# Side-chain replacements in a minibinder against FliJ

An exposed helical surface poses an awkward chemical problem: its nonpolar side chains lie among acids and bases that are already well solvated. A binder has to cover the former without stranding the latter away from water or a countercharge. Here that surface belongs to the flagellar protein FliJ from Methylocystaceae, and the binder is a helical miniprotein of 77 residues. All structures and binding effects described here, however reasonable, are computed and not measured.

Target sequence: MNWKNQRRILAVHEQLHRIEVGRLSRLERKARELKDEEARIVECLDGNRNLIALFPEVVLQRLKANIRQQQDLRNEVDRQTEVTLEQAKRVKQAERLVADAQMERDRIMELEELHEVIEHYATQRDFSAP

Starting binder: SSLEKLRRILDRELAVTARNYRAVAAAGTPDSPAILRRLAYVGRVIAEMRRYLTERIEESRRTGGGDEALLARLDAS

Structure prediction before any mutation:
């Protein structure tokens, strides 16, 4: 009874954890995309040696924006990582509660089985001649 | 490494800009003042970006070990 409720709670936390991992994975993918954009900017500037001289404001704006976006996204990744780790702790706590409930359920069942064995022998003494 | 490569590209472009500035200053033509103002502006923009990249490279070095430890904690969970 309590064991079944604890298993449902565990399943909820496991689902929440998978959601937070998915959010983290999406943020990390965005971080890789910004890093790839940075590399493309570098290659463009390396291959077009006069580009900065011709368009200094555009190049400056593009580089600053990319670097700022990467910094902002790093902060988001750090925050989401902490959320994901906290949810993992809740999964671990729920796992312990399921294990505790399982052990108590097993102990109760063992006691009931013993009780039925004892009652069977008491009933046999009343009805059965040796 | 991309930021370090970019900084090296900016160093190269700054050297080219400085060389062109000196050449135009030495030539002394009627158009030299306008060209020198443009080259000085371009040089200032490159120097600003180089300083910005230096700060970001140093910041990245300070936080690099923290990222590895964080990834290890995620793999353990």
């Amino acid at each position: 009874m309590n064991w079944k409720n604890q298993r449902r709670i565990l399943a909820v936390h496991e689902q929440l954890h998978r959601i937070e991992v998915g959010r983290l994975s999406r943020l990390e993918r965005k971080a890789r995309e910004l890093k790839d954009e940075e590399a493309r900017i570098v290659e463009c500037l390396d291959g077009n040696r006069n580009l900065i001289a011709l368009f200094p404001e555009v190049v400056l704006q593009r580089l600053k924006a990319n670097i700022r976006q990467q910094q902002d996204l790093r902060n988001e990744v750090d925050r989401q990582t902490e959320v994901t780790l906290e949810q993992a702790k809740r999964v671990k706590q729920a796992e312990r509660l399921v294990a505790d409930a399982q052990m108590e359920r097993d102990r109760i069942m063992e006691l009931e089985e013993l009780h039925e064995v004892i009652e069977h022998y008491a009933t046999q003494r009343d009805f059965s001649a040796p | 490494s991309s930021l370090e490569k970019l900084r090296r590209i900016l160093d190269r472009e700054l050297a080219v800009t400085a060389r062109n500035y000196r050449a135009v200053a030495a030539a002394g033509t009627p158009d030299s003042p306008a060209i020198l103002r443009r080259l000085a502006y371009v040089g200032r923009v490159i120097a600003e970006m180089r300083r910005y990249l230096t700060e970001r490279i140093e910041e990245s070095r300070r936080t690099g070990g923290g990222d590895e430890a964080l990834l290890a904690r995620l793999d353990a969970s």

Binder helix 1 lies along FliJ from Glu38 to Arg49, while helix 2 covers FliJ from Ile52 to Ile67 and reaches Glu82 and Leu85. Each mutant is made from the best design so far, called the parent, and compared with it.

## Val45→Leu and Met49→Tyr

In helix 2, Val45 rests against FliJ Pro56 and Leu60, and Met49 against FliJ Leu60 and Leu63. Enlarging both is computed to be unfavorable. The mutant cannot be placed reliably on the target, so its contacts are unknown, but crowding of this nonpolar patch is a plausible cause.

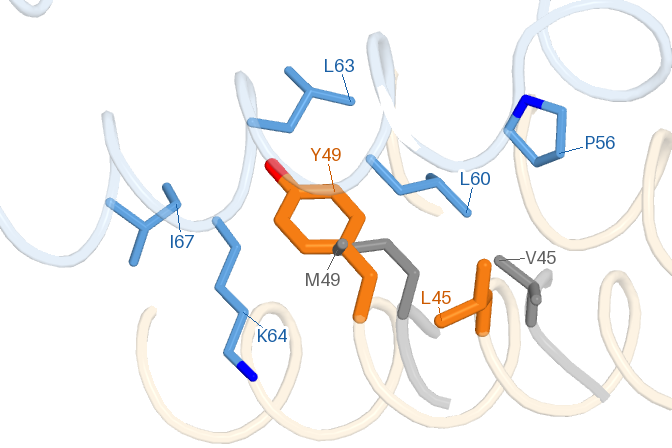
Val45→Leu and Met49→Tyr near FliJ Pro56, Leu60 and Leu63, with old side chains gray, new ones orange and target residues blue. Each close-up shows one of several predicted models, with close polar atoms joined by dashes; a bond that most other predictions lack is treated as absent in the text.

## Ser2→Lys and Leu53→Trp

Ser2, in helix 1, touches FliJ Glu38, while Leu53, in helix 2, only grazes FliJ Ile67. The calculation strongly disfavors this pair and yields no dependable binding geometry. The indole may be too bulky, although the lysine could also be responsible.

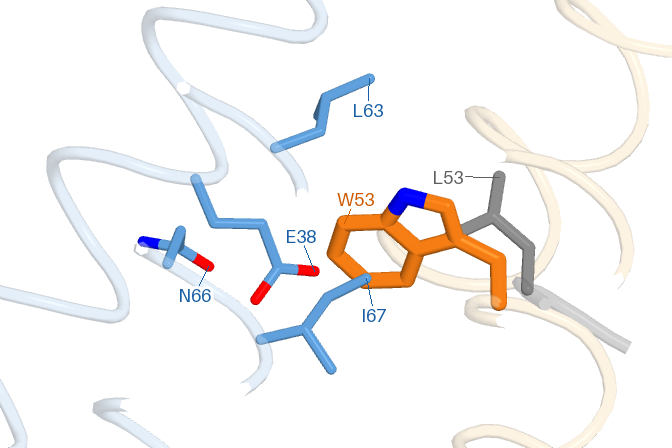
Leu53→Trp beside FliJ Glu38, Leu63, Asn66 and Ile67.

## Leu70→Arg

Leu70, near the binder's C-terminus, makes only glancing contact with FliJ Thr81. With arginine here, the modelled interface improves greatly, and this mutant becomes the parent. Arg70 forms a salt bridge with FliJ Glu28, lies against Val77 and Thr81, and hydrogen-bonds to Thr81. Arginine probably suits this mixed surface because its aliphatic stem supplies packing while its guanidinium reaches polar partners that leucine cannot use.

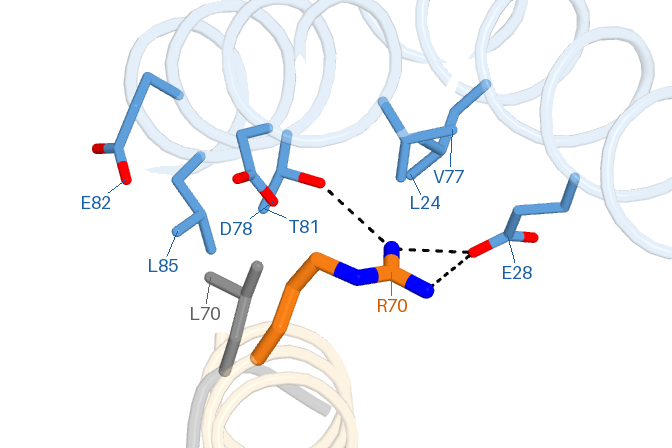
Leu70→Arg among FliJ Glu28, Val77 and Thr81.

## Arg38→Lys and Arg73→Lys

Binder Arg38 hydrogen-bonds to the backbone of FliJ Ala53 and Leu54 and touches Pro56. Binder Arg73 pairs with FliJ Glu82 and leans on Leu85. The double lysine mutant underperforms in silico. Lys38 has no persistent partner, and Lys73 retains only the leucine contact. Since charge is conserved, arginine's reach and hydrogen-bonding geometry seem to matter at one or both sites.

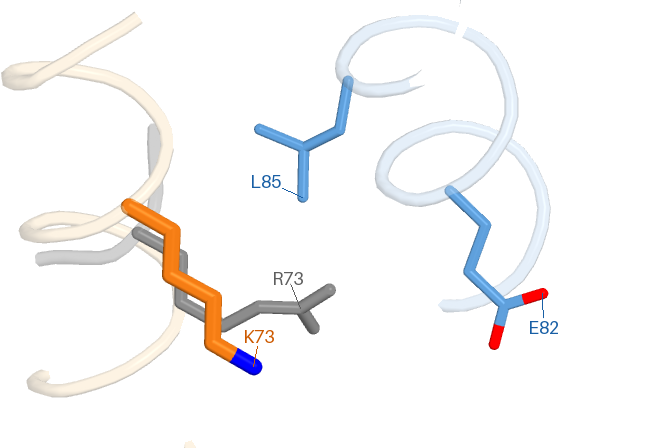
Arg73→Lys beside FliJ Glu82 and Leu85.

## Leu53→Phe and Arg70→Ala

Binder Leu53 skims FliJ Ile67, whereas Arg70 engages FliJ Glu28, Val77 and Thr81. Replacing both leaves predicted binding about the same, and the parent stays. Ala70 keeps only a faint contact with FliJ Thr81, but Phe53 settles against FliJ Leu63 and Ile67, and binder Ser2 gains contact with FliJ Glu38. A gain at one site may be cancelling a loss at the other.

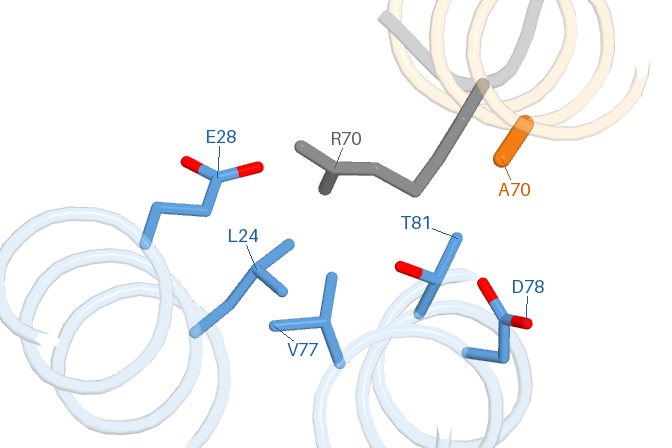
Arg70→Ala facing FliJ Glu28, Val77 and Thr81.

## Leu6→Arg and Ile9→Lys

On helix 1, Leu6 contacts FliJ Val42 and Leu63, and Ile9 lies against FliJ Asp46. These replacements are predicted to diminish binding sharply. No trustworthy arrangement of the complex emerges. Putting a charge against the nonpolar partners of Leu6 is a likely cost, though the two effects are not separated.

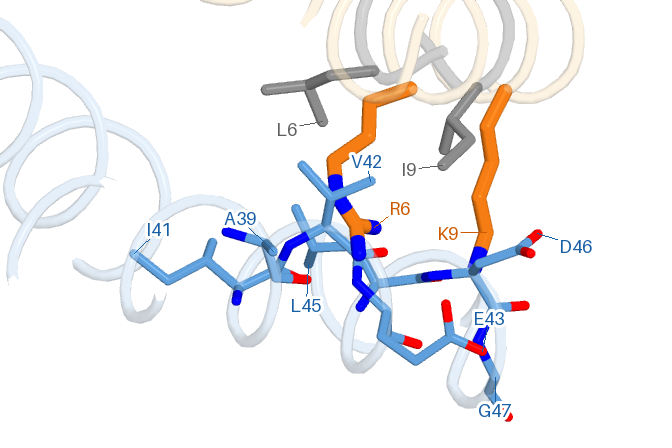
Leu6→Arg and Ile9→Lys, laid onto the parent's pose, near FliJ Val42, Glu43 and Asp46.

## Leu53→Val and Ser60→Glu

In helix 2, Leu53 scarcely reaches FliJ Ile67, and Ser60 has no lasting target contact. The pair is favored by the calculation, and both replacements are carried forward. Glu60 forms a salt bridge with FliJ Lys35, despite the like charge of FliJ Glu38 nearby, and Val53 just brushes FliJ Leu63. Binder Glu13 loses its salt bridge to FliJ Arg49, and binder Tyr52 and Arg56 lose contact with FliJ Ile67. The new ion pair may help outweigh these losses.

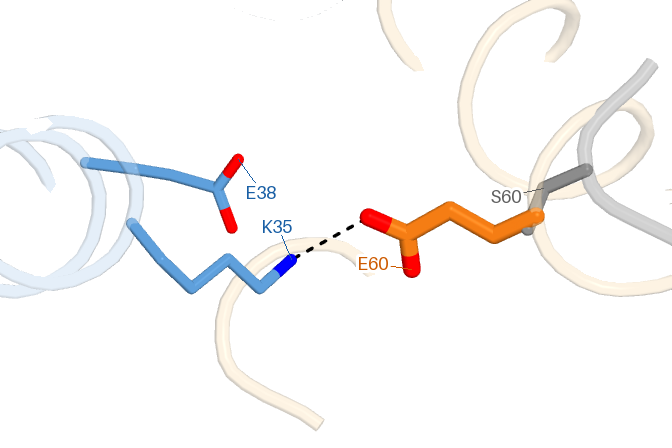
Ser60→Glu near FliJ Lys35 and Glu38.

## Glu60→Ser and Arg70→Lys

Binder Glu60 and Arg70 hold salt bridges to FliJ Lys35 and Glu28, respectively. When both are replaced, the modelled interface deteriorates. Ser60 finds no steady partner, and Lys70 pairs with FliJ Asp78 instead, keeping contact with Thr81 but no hydrogen bond. The substitute ion pair apparently does not repay what the two positions give up.

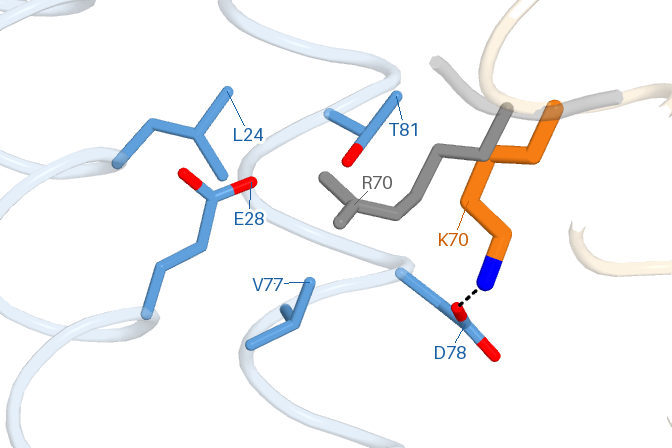
Arg70→Lys among FliJ Glu28, Asp78 and Thr81.

## Arg56→Val and Leu71→Arg

Binder Arg56 now hydrogen-bonds to FliJ Gln70, and binder Leu71 lightly touches FliJ Glu28. This mutant outperforms the parent in silico and takes its place. Val56 meets FliJ Ile67, Arg71 forms a salt bridge with FliJ Glu28, and binder Tyr52 gains contact with FliJ Leu63 and Ile67, though binder residues 2, 38 and 41 shed contacts. Both replacements match their neighbors' chemistry, so either could contribute.

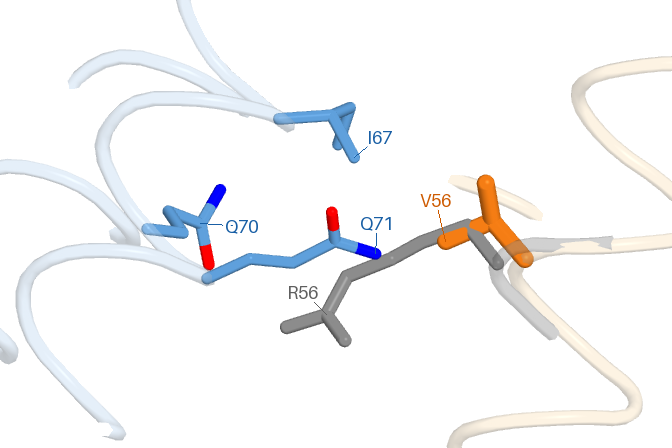
Arg56→Val beside FliJ Ile67, Gln70 and Gln71.

## Ile9→Phe and Glu13→Arg

In helix 1, Ile9 touches FliJ Asp46, and Glu13 sits at the fringe of FliJ Arg49 and Ile52. The combination is computed to be unfavorable. Phe9 spreads over FliJ Leu45, Asp46, Arg49 and Ile52, but Arg13 brings positive charge against FliJ Arg49, and binder Lys5, Glu48 and Tyr52 lose some packing. Repulsion or a disturbed fit may outweigh the ring's wider coverage.

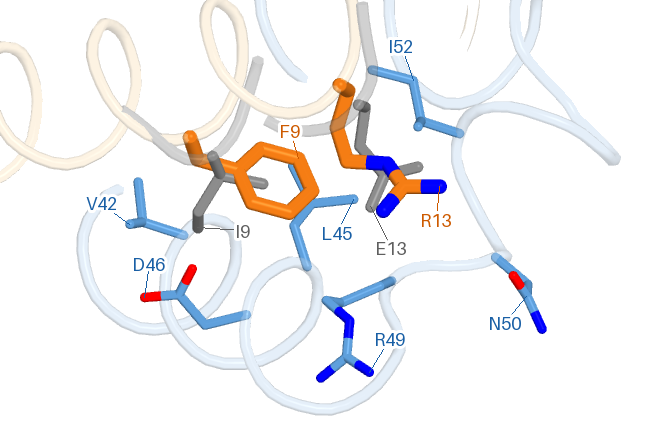
Ile9→Phe and Glu13→Arg near FliJ Leu45, Asp46, Arg49 and Ile52.

## Glu13→Asp and Glu48→Lys

Binder Glu13 grazes FliJ Arg49 and Ile52, while binder Glu48 lies on FliJ Leu60 and pairs with Lys64. The calculation finds little difference, so the parent is retained. Asp13 remains peripheral. Lys48 still covers FliJ Leu60 but now faces a like charge, and binder Tyr41 gains contact with FliJ Pro56. The lost salt bridge may be worth little, perhaps because water screens it.

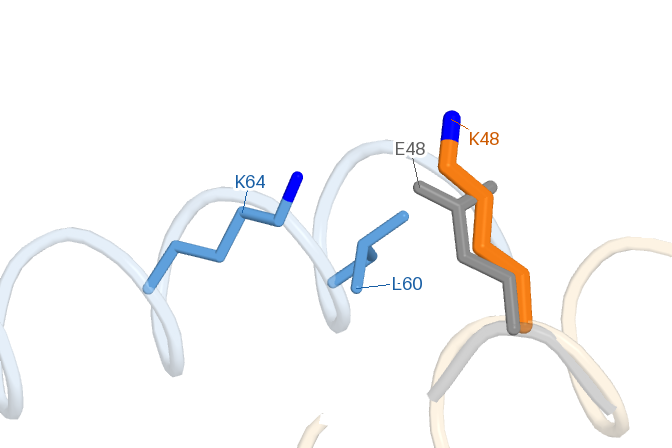
Glu48→Lys beside FliJ Leu60 and Lys64.

## Leu6→His

Binder Leu6 spans FliJ Val42 and Leu63. This single replacement is predicted to diminish binding greatly. His6 keeps the valine contact but loses the leucine. A flat, polar imidazole seems a poor match for two aliphatic partners, which agrees with the earlier mutant containing Arg6.

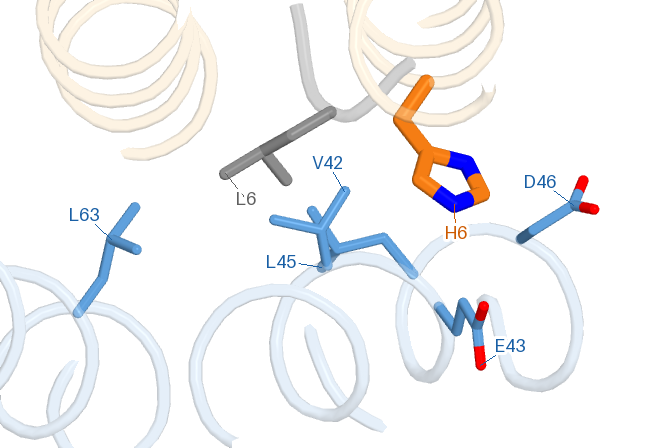
Leu6→His near FliJ Val42, Leu45 and Leu63.

## Tyr52→Phe

Tyr52, in helix 2, lies across FliJ Leu63, Lys64 and Ile67. Removing its hydroxyl is computed to be roughly neutral, and the parent keeps tyrosine. Phe52 touches the same residues, suggesting that the ring does the work.

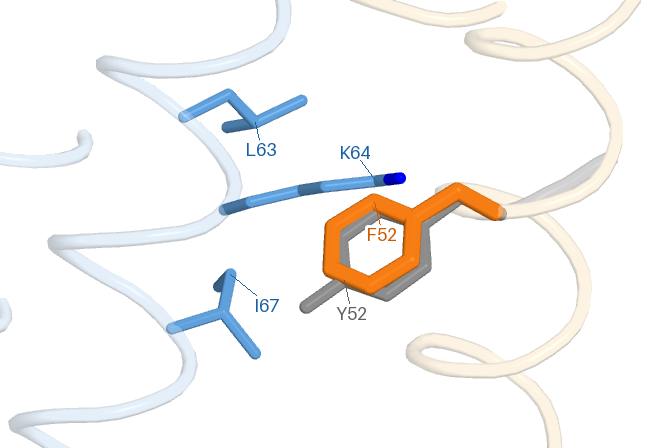
Tyr52→Phe against FliJ Leu63, Lys64 and Ile67.

## Tyr41→Lys

In this parent, Tyr41 of helix 2 makes only marginal contact with FliJ Pro56 and Glu57. The lysine mutant performs about equally in silico and is not adopted. Lys41 forms a salt bridge with FliJ Glu57, which binder Val45 now also touches. The ion pair may only just repay the cost of desolvating and ordering the lysine.

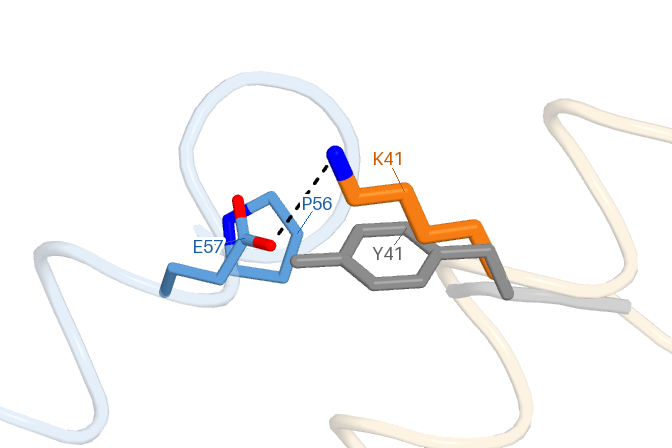
Tyr41→Lys beside FliJ Pro56 and Glu57.

## Ile9→Arg and Tyr52→Gln

Binder Ile9 contacts FliJ Asp46, and binder Tyr52 covers FliJ Leu63, Lys64 and Ile67. Together, the replacements are disfavored by the calculation. Arg9 hydrogen-bonds to the backbone of FliJ Leu45 and Arg49 and touches Ile52, while Gln52 retains only FliJ Lys64. Binder Met49 gains contacts, but binder Lys5 loses FliJ Val42 and Glu43. Lost ring packing or an unsettled helix 1 could explain the result.

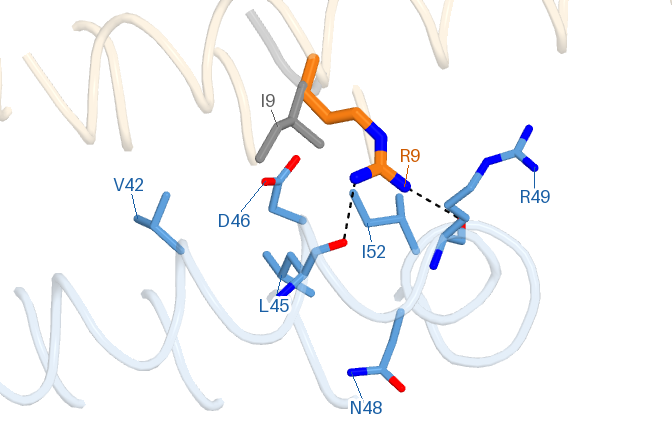
Ile9→Arg among FliJ Leu45, Asp46, Arg49 and Ile52.

## Leu3→Lys and Leu74→Asn

At opposite ends of the binder chain, Leu3 touches FliJ Glu38, and Leu74 nestles among FliJ Leu24, Thr81, Thr84 and Leu85. The modelled interface deteriorates with this pair. Lys3 gains a salt bridge and a backbone hydrogen bond with FliJ Glu38, but Asn74 holds no stable contact. Vacating the leucine's niche is the likelier cost, although it is not tested alone.

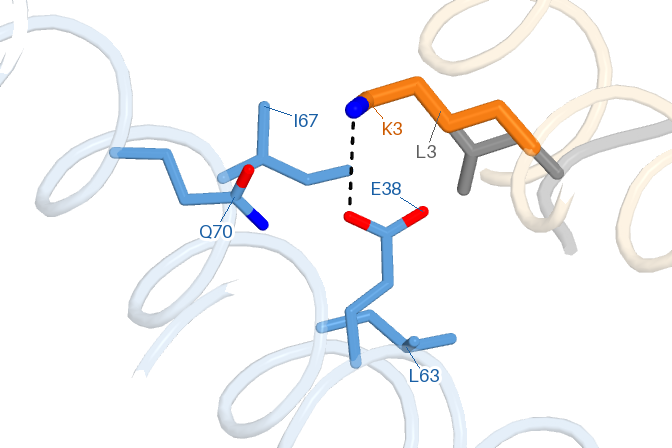
Leu3→Lys near FliJ Glu38 and Ile67.

## The highest-ranked design

The best design carries Leu53→Val, Arg56→Val, Ser60→Glu, Leu70→Arg and Leu71→Arg. It far outperforms the starting binder in silico, and its interface is predicted with confidence.

Its sequence: SSLEKLRRILDRELAVTARNYRAVAAAGTPDSPAILRRLAYVGRVIAEMRRYVTEVIEEERRTGGGDEARRARLDAS

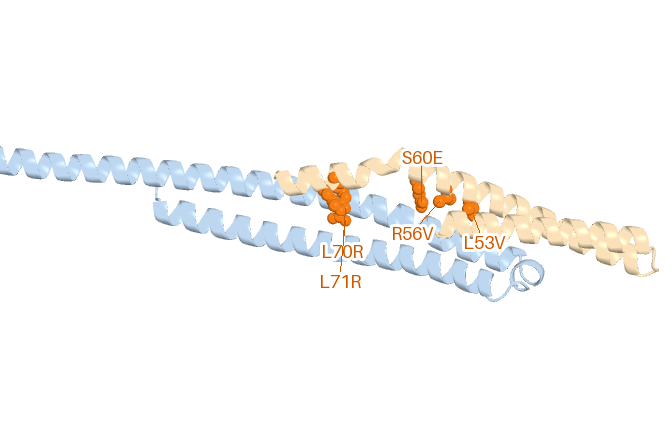
The whole final complex, with FliJ pale blue, the binder pale orange and side chains that differ from the start as orange spheres.

## What FliJ wants from a binder

The predictions favor a nonpolar center of well-fitted side chains. The evidence is clearest for leucine at binder position 6, against FliJ Val42 and Leu63. Position 52 accepts either tyrosine or phenylalanine. Paired replacements suggest keeping binder Val45, Met49 and Leu74, and placing valine at 56 against FliJ Ile67.

Around that center, they favor particular charged residues, above all arginine at binder position 70, which combines packing, a hydrogen bond and a salt bridge to FliJ Glu28. Binder Glu60 and arginines at 38, 71 and 73 have support only from double mutants. Positions 41 and 48 appear tolerant, as mutants that add or remove a salt bridge there change predicted binding little.

The predictions argue against a polar side chain at binder position 6. Less certainly, they discourage polar residues at 52 and 74, extra bulk at 45 and 49, tryptophan at 53, lysine in place of the interface arginines, and added positive charge near FliJ Arg49.